User: How does this starting antibody Fv sit on its target, a dimethylamine monooxygenase subunit DmmA-like C-terminal domain-containing protein from Bacillaceae?

Target sequence: MNNLIVDQASFIDGKRKYLICANHRGRELIQPILEKLLEKNYSFDFVFIGFDSTPEQIQTNIKTWLQNQKMGSYLYIALSKEELKNLRPMIEDVGFFEDEVQYVGYGELNSKVFCCRCHSITEVKNLEFGREIKCQNCHLLLSVSDHYSAHYDAYLGNVAIL

Starting design: VH: EVQLVQSGAEVKKPGASVKVSCKASGYNITKLRTHWVRQAPGQGLEWIGGIDVEEDETFYRRKFQGRVTMTADTSTSTVYMELSSLRSEDTAVYYCARLIVFTNALGYWGQGTLVTVSS VL: DVQVTQSPSSLSASVGDRVTITCRSSESPPDPSAFDELSWYLHKPGKAPQLLIYEASLRVAGVPDRFSGSGSGTDFTLTISSLQPEDFATYYCQQYLKNQGTFGQGTKVEIK

Reply: The predictions give it no reliable position on the target. Every structure and binding outcome here comes from computation, not experiment. Residues are numbered sequentially along each chain, and each candidate is compared with the baseline, the best design so far.

User: What does light F35I do?

Reply: Light F35 lies in CDR-L1, with no contacts that can be assigned in the starting design. With isoleucine, computed binding goes up, and this candidate becomes the baseline. Light I35 rests against target H24, F48 and F51. A compact aliphatic side chain probably fits among these rings more easily than another ring does.

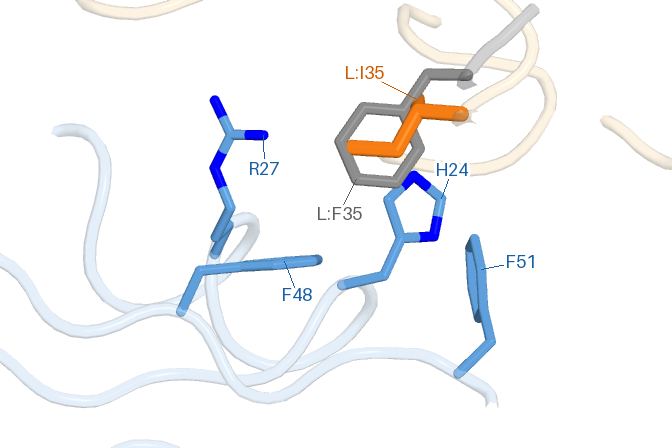
Light F35I is shown near target H24, R27, F48 and F51, with the old side chain gray, the new one orange and target residues blue. The close-ups each come from a single predicted structure, whose polar contacts are dashed; some don't hold up in repeat predictions, and the text doesn't count them.

User: What about heavy F102P?

Reply: Heavy F102, in CDR-H3, lies against target L34, F44 and F46, and its backbone hydrogen-bonds to target R27. Proline is predicted to impair binding severely, so the baseline stays. The antibody no longer docks reliably, likely because proline cannot cover that hydrophobic patch and also constrains the backbone.

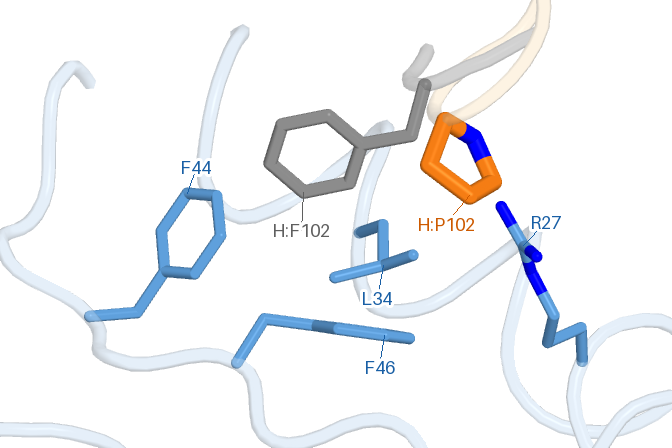
Heavy F102P is shown with target R27, L34, F44 and F46.

User: And next door, heavy T103N?

Reply: Heavy T103 only grazes target R27 and Q31. Computed binding goes down sharply with asparagine, and no dependable complex emerges. Such faint contacts do not explain the loss, though the branched threonine may help shape CDR-H3.

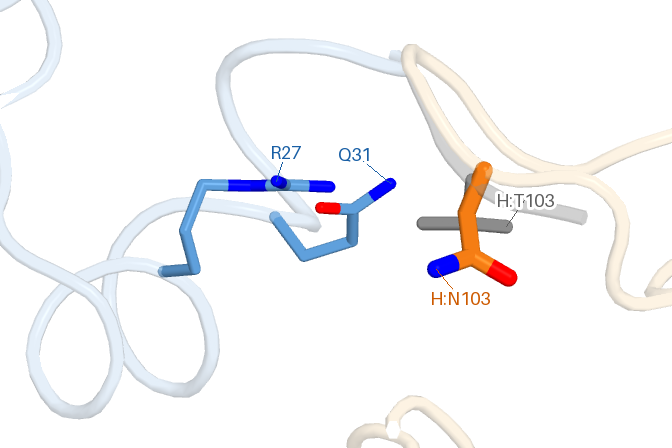
Heavy T103N appears beside target R27 and Q31.

User: How does heavy I100S fare?

Reply: Heavy I100, also in CDR-H3, leans on Q31 in a target helix. The substitution is predicted to diminish binding greatly, leaving the antibody's placement uncertain. Small, polar serine probably lacks the nonpolar bulk that supports the loop here.

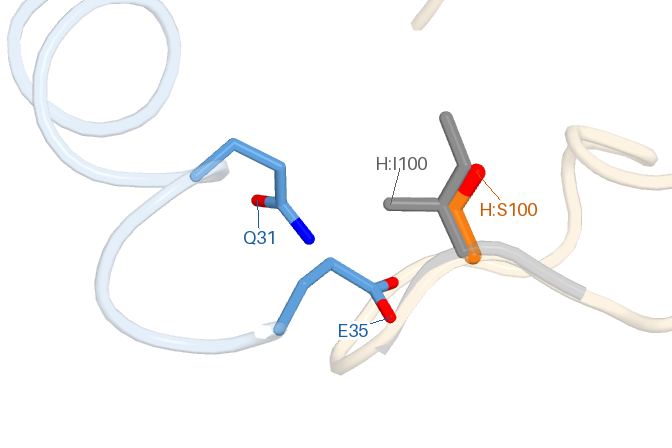
Heavy I100S is laid onto the baseline's pose near target Q31 and E35.

User: What happens with light L58F?

Reply: Light L58, in CDR-L2, sits against target H24 and E28. Computed binding goes down steeply, so leucine stays. There is no trustworthy arrangement to inspect, but a rigid ring may fit poorly against this helical surface.

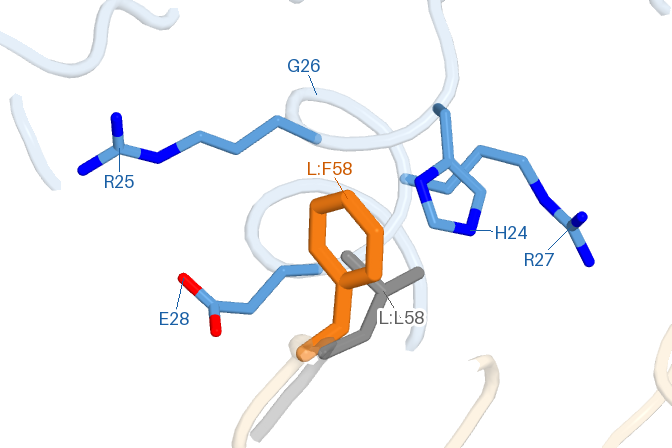
Light L58F is overlaid on the baseline's pose beside target H24, R25, G26, R27 and E28.

User: What about heavy G26Y together with heavy I100L?

Reply: Heavy G26, in CDR-H1, brushes target E39, while heavy I100 rests on target Q31. The pair is predicted to boost binding greatly, and both substitutions enter the baseline. Heavy Y26 still only brushes target E39, heavy L100 lightly touches target Q31 and E35, and heavy E1 loses its backbone hydrogen bond to target E39. These contacts do not account for the gain. The loops may settle better, but neither substitution can be credited alone.

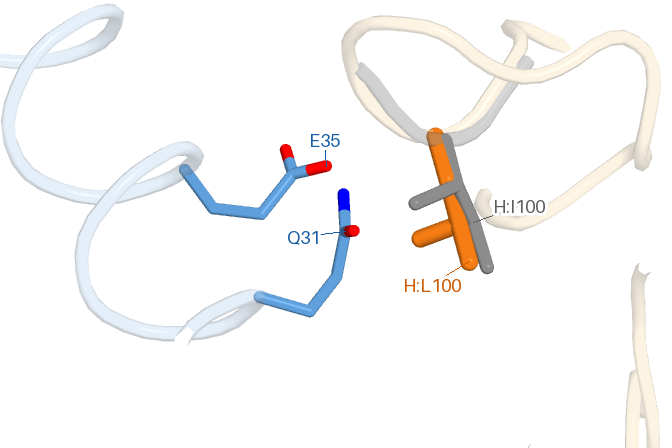
Heavy I100L is shown with target Q31 and E35.

User: And light Y54L with light S57Y?

Reply: Light Y54, a framework residue, presses on target Q31, and light S57 in CDR-L2 skims target H24 and E28. Together the substitutions are predicted to impair binding badly, and neither is kept. The complex becomes unreliable. Losing the framework ring, crowding the serine's site, or both could be responsible.

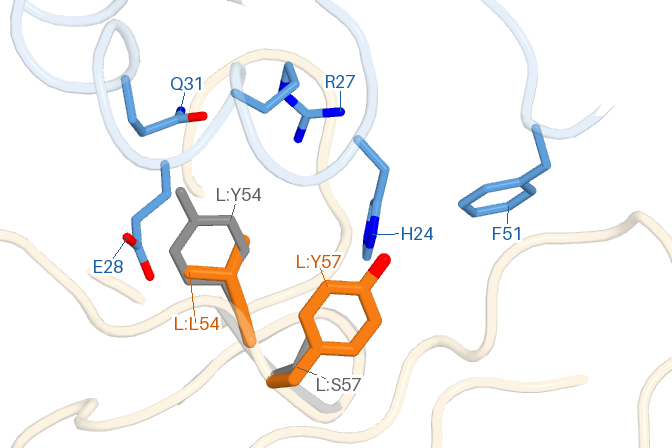
Light S57Y and Y54L are laid onto the baseline's pose near target H24, R27, E28, Q31 and F51.

User: How about heavy F102H with light L58I?

Reply: Heavy F102 covers target L34, F44 and F46 and makes its backbone bond to target R27, while light L58 meets target H24 and E28. Computed binding goes far down, with no settled placement. Histidine is plausibly too polar for the hydrophobic patch, though isoleucine's different branching may also contribute.

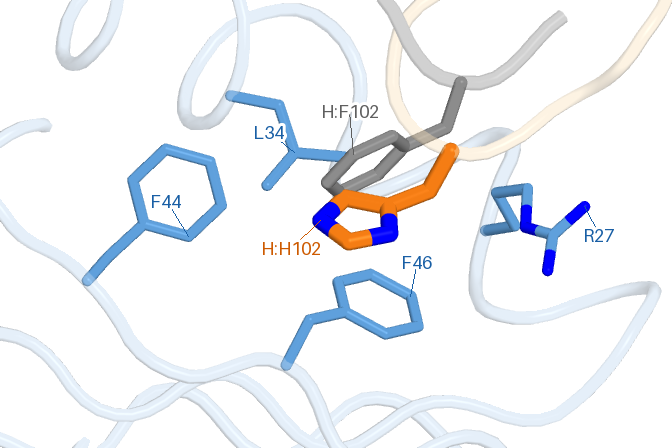
Heavy F102H appears among target R27, L34, F44 and F46.

User: What does light I35L change?

Reply: In the current baseline, light I35 contacts target H24. Computed binding stays about level, and isoleucine is retained. Light L35 touches target H24 and F51, suggesting that either aliphatic shape suits this site.

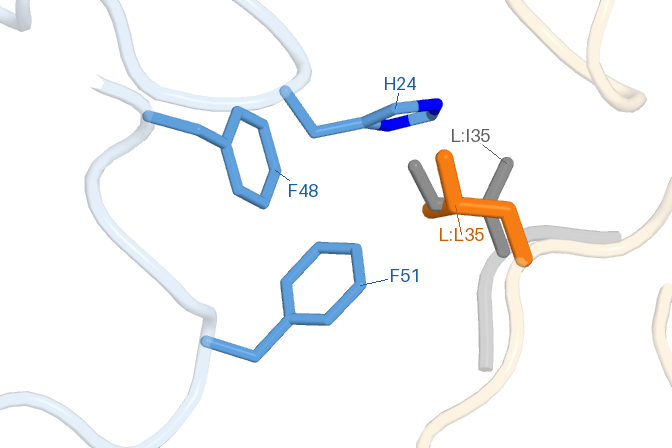
Light I35L is shown beside target H24, F48 and F51.

User: What about heavy K31L plus light A61M?

Reply: Heavy K31, in CDR-H1, lies along target L38, and light A61, in CDR-L2, just reaches target P32. This candidate is predicted to diminish binding and is set aside. Heavy L31 keeps the contact with target L38, and light M61 sits more fully on target P32, so the contacts leave the decline unexplained. Exposed hydrophobic bulk or the lost charge might matter, but the two effects cannot be separated.

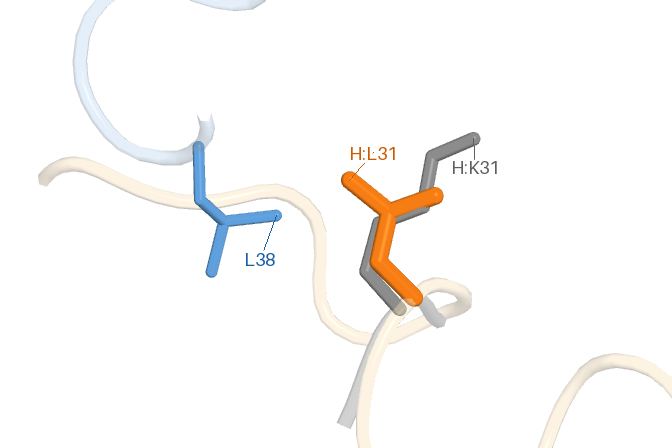
Heavy K31L is shown next to target L38.

User: And heavy V101I with light L58F?

Reply: Heavy V101, in CDR-H3, forms backbone hydrogen bonds to target Q31 and E35 and nestles against target L34, E35 and L38. Light L58 adjoins target H24 and E28. Computed binding goes down heavily, and the antibody has no convincing position. Light L58F is the likelier cause, given its earlier result alone.

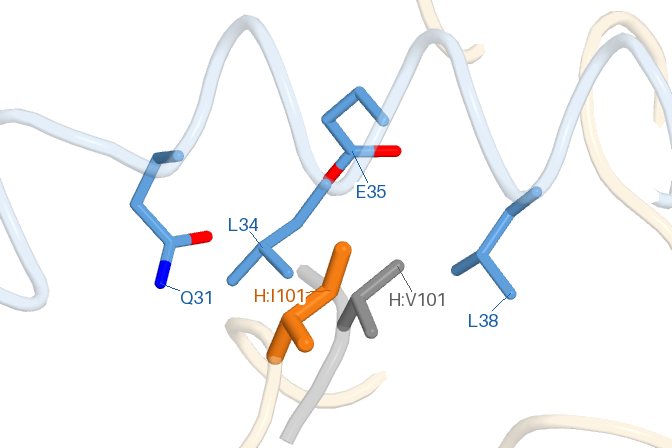
Heavy V101I appears with target Q31, L34, E35 and L38.

User: What does heavy V101I do by itself?

Reply: It replaces the same valine on the helix bearing target Q31, L34, E35 and L38. Predicted binding is essentially unchanged, so the baseline keeps valine. Heavy I101 preserves the backbone bonds and packing. Elsewhere, heavy E1 gains a backbone hydrogen bond to target E39, heavy Y27 meets target L38 and light A61 meets target P32, without net benefit. The extra carbon seems tolerated, which further implicates light L58F in the preceding pair.

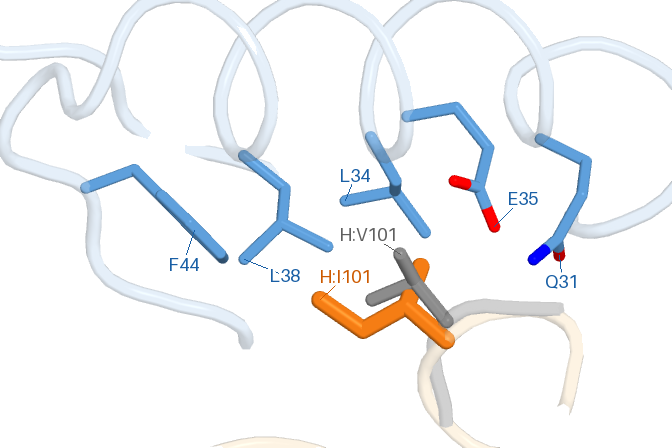
Heavy V101I is shown against target Q31, L34, E35, L38 and F44.

User: How does heavy L100R with light L58F fare?

Reply: Heavy L100 makes glancing contact with target Q31 and E35, and light L58 rests on target H24 and E28. The combination is predicted to impair binding strongly and is dropped. Heavy R100 forms a salt bridge with target E28 and lies against target Q31, while light F58 retains only target H24. Light Y54 and the light A61 backbone gain hydrogen bonds to target E28, and heavy Y26 settles against target E39.

However, heavy V101 loses its backbone bond and packing with target E35, and light E55 loses its hydrogen bond to target H24. The interface seems to shift toward target E28 at the expense of more useful contacts. Arginine's own share is unclear, since light L58F fares badly without it.

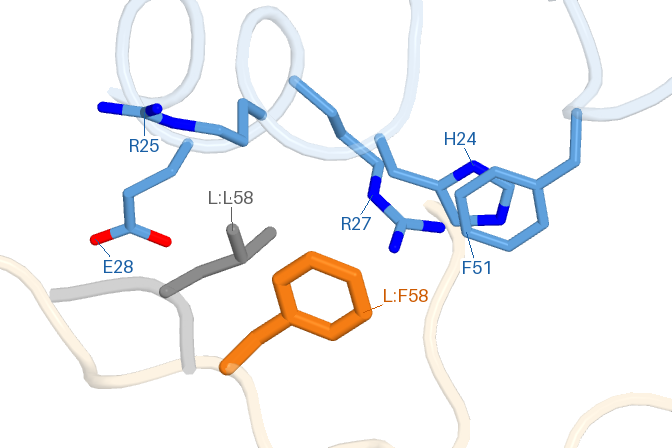
Light L58F is shown near target H24, R25, R27, E28 and F51.

User: What about heavy Y108F?

Reply: Heavy Y108, in CDR-H3, both touches and hydrogen-bonds to target E35. Computed binding holds roughly steady, and tyrosine stays. Heavy F108 keeps the packing without the bond, and heavy Y27 gains contact with target L38. The hydroxyl therefore appears dispensable.

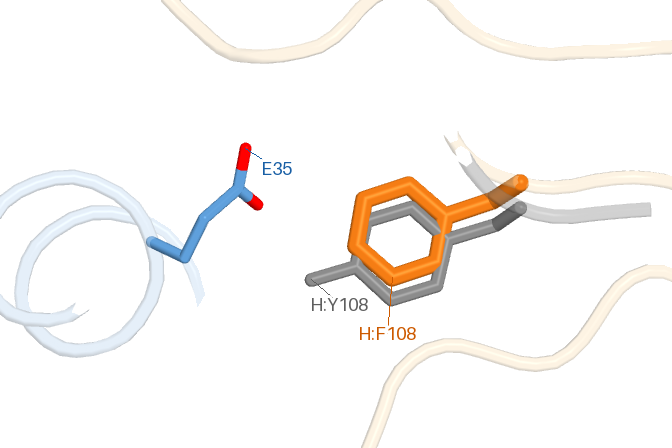
Heavy Y108F appears beside target E35.

User: And heavy R33P with light S33N?

Reply: Heavy R33, in CDR-H1, has no consistent target contact, and light S33, in CDR-L1, grazes target F51. The pair is predicted to improve binding and joins the baseline. Heavy P33 likewise has no regular target partner, while light N33 brushes F51 and D52 in a target loop. These small contact changes explain little. Proline might stiffen CDR-H1, or asparagine's longer reach might help, but neither is isolated.

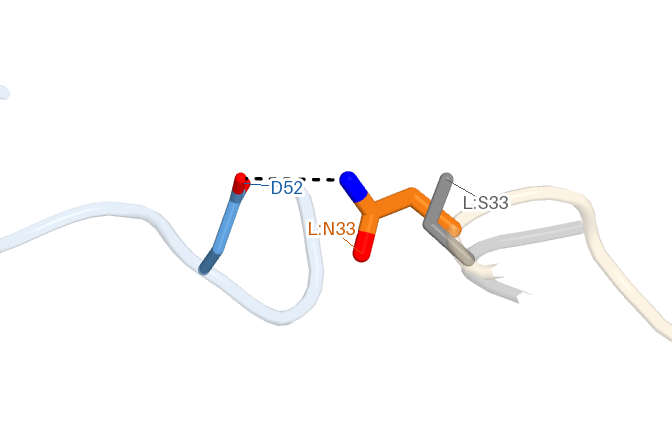
Light S33N is shown with target D52.

User: Which design comes out best overall?

Reply: It carries heavy G26Y, R33P and I100L with light S33N and F35I. Its computed binding is far above the start's, and its predicted interface is moderately confident.

Final design: VH: EVQLVQSGAEVKKPGASVKVSCKASYYNITKLPTHWVRQAPGQGLEWIGGIDVEEDETFYRRKFQGRVTMTADTSTSTVYMELSSLRSEDTAVYYCARLLVFTNALGYWGQGTLVTVSS VL: DVQVTQSPSSLSASVGDRVTITCRSSESPPDPNAIDELSWYLHKPGKAPQLLIYEASLRVAGVPDRFSGSGSGTDFTLTISSLQPEDFATYYCQQYLKNQGTFGQGTKVEIK

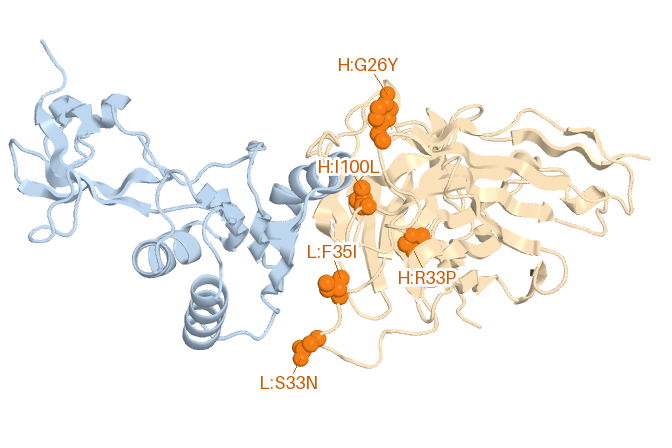
The whole final complex shows the target in pale blue and the binder in pale orange, with side chains that differ from the start as orange spheres.

User: What does this target want from a binder?

Reply: The predictions favor a hydrophobic CDR-H3 anchored by backbone hydrogen bonds to target R27, Q31 and E35. That means phenylalanine at heavy 102 against target L34, F44 and F46, valine or isoleucine at heavy 101, and a bulky aliphatic residue at heavy 100. Heavy R98 supplies a salt bridge to target E35, beside an aromatic ring at heavy 108. Heavy Y27, K31 and L32 gather around target L38, and the lysine hydrogen-bonds to target N41.

On the light chain, they favor isoleucine or leucine at 35 by target H24, F48 and F51, and leucine at 58 against target H24 and E28. Light Y54 covers target Q31, acidic light E55 pairs with target R27 and H24, and the light R59 backbone bonds to target E28.

They disfavor proline at heavy 102, serine at heavy 100, asparagine at heavy 103 and phenylalanine at light 58. Heavy F102H, K31L and L100R and light Y54L, S57Y, L58I and A61M are suspect only as members of pairs. Overall, the predictions favor preserving the close fit of CDR-H3 and CDR-L2 over simply adding contacts.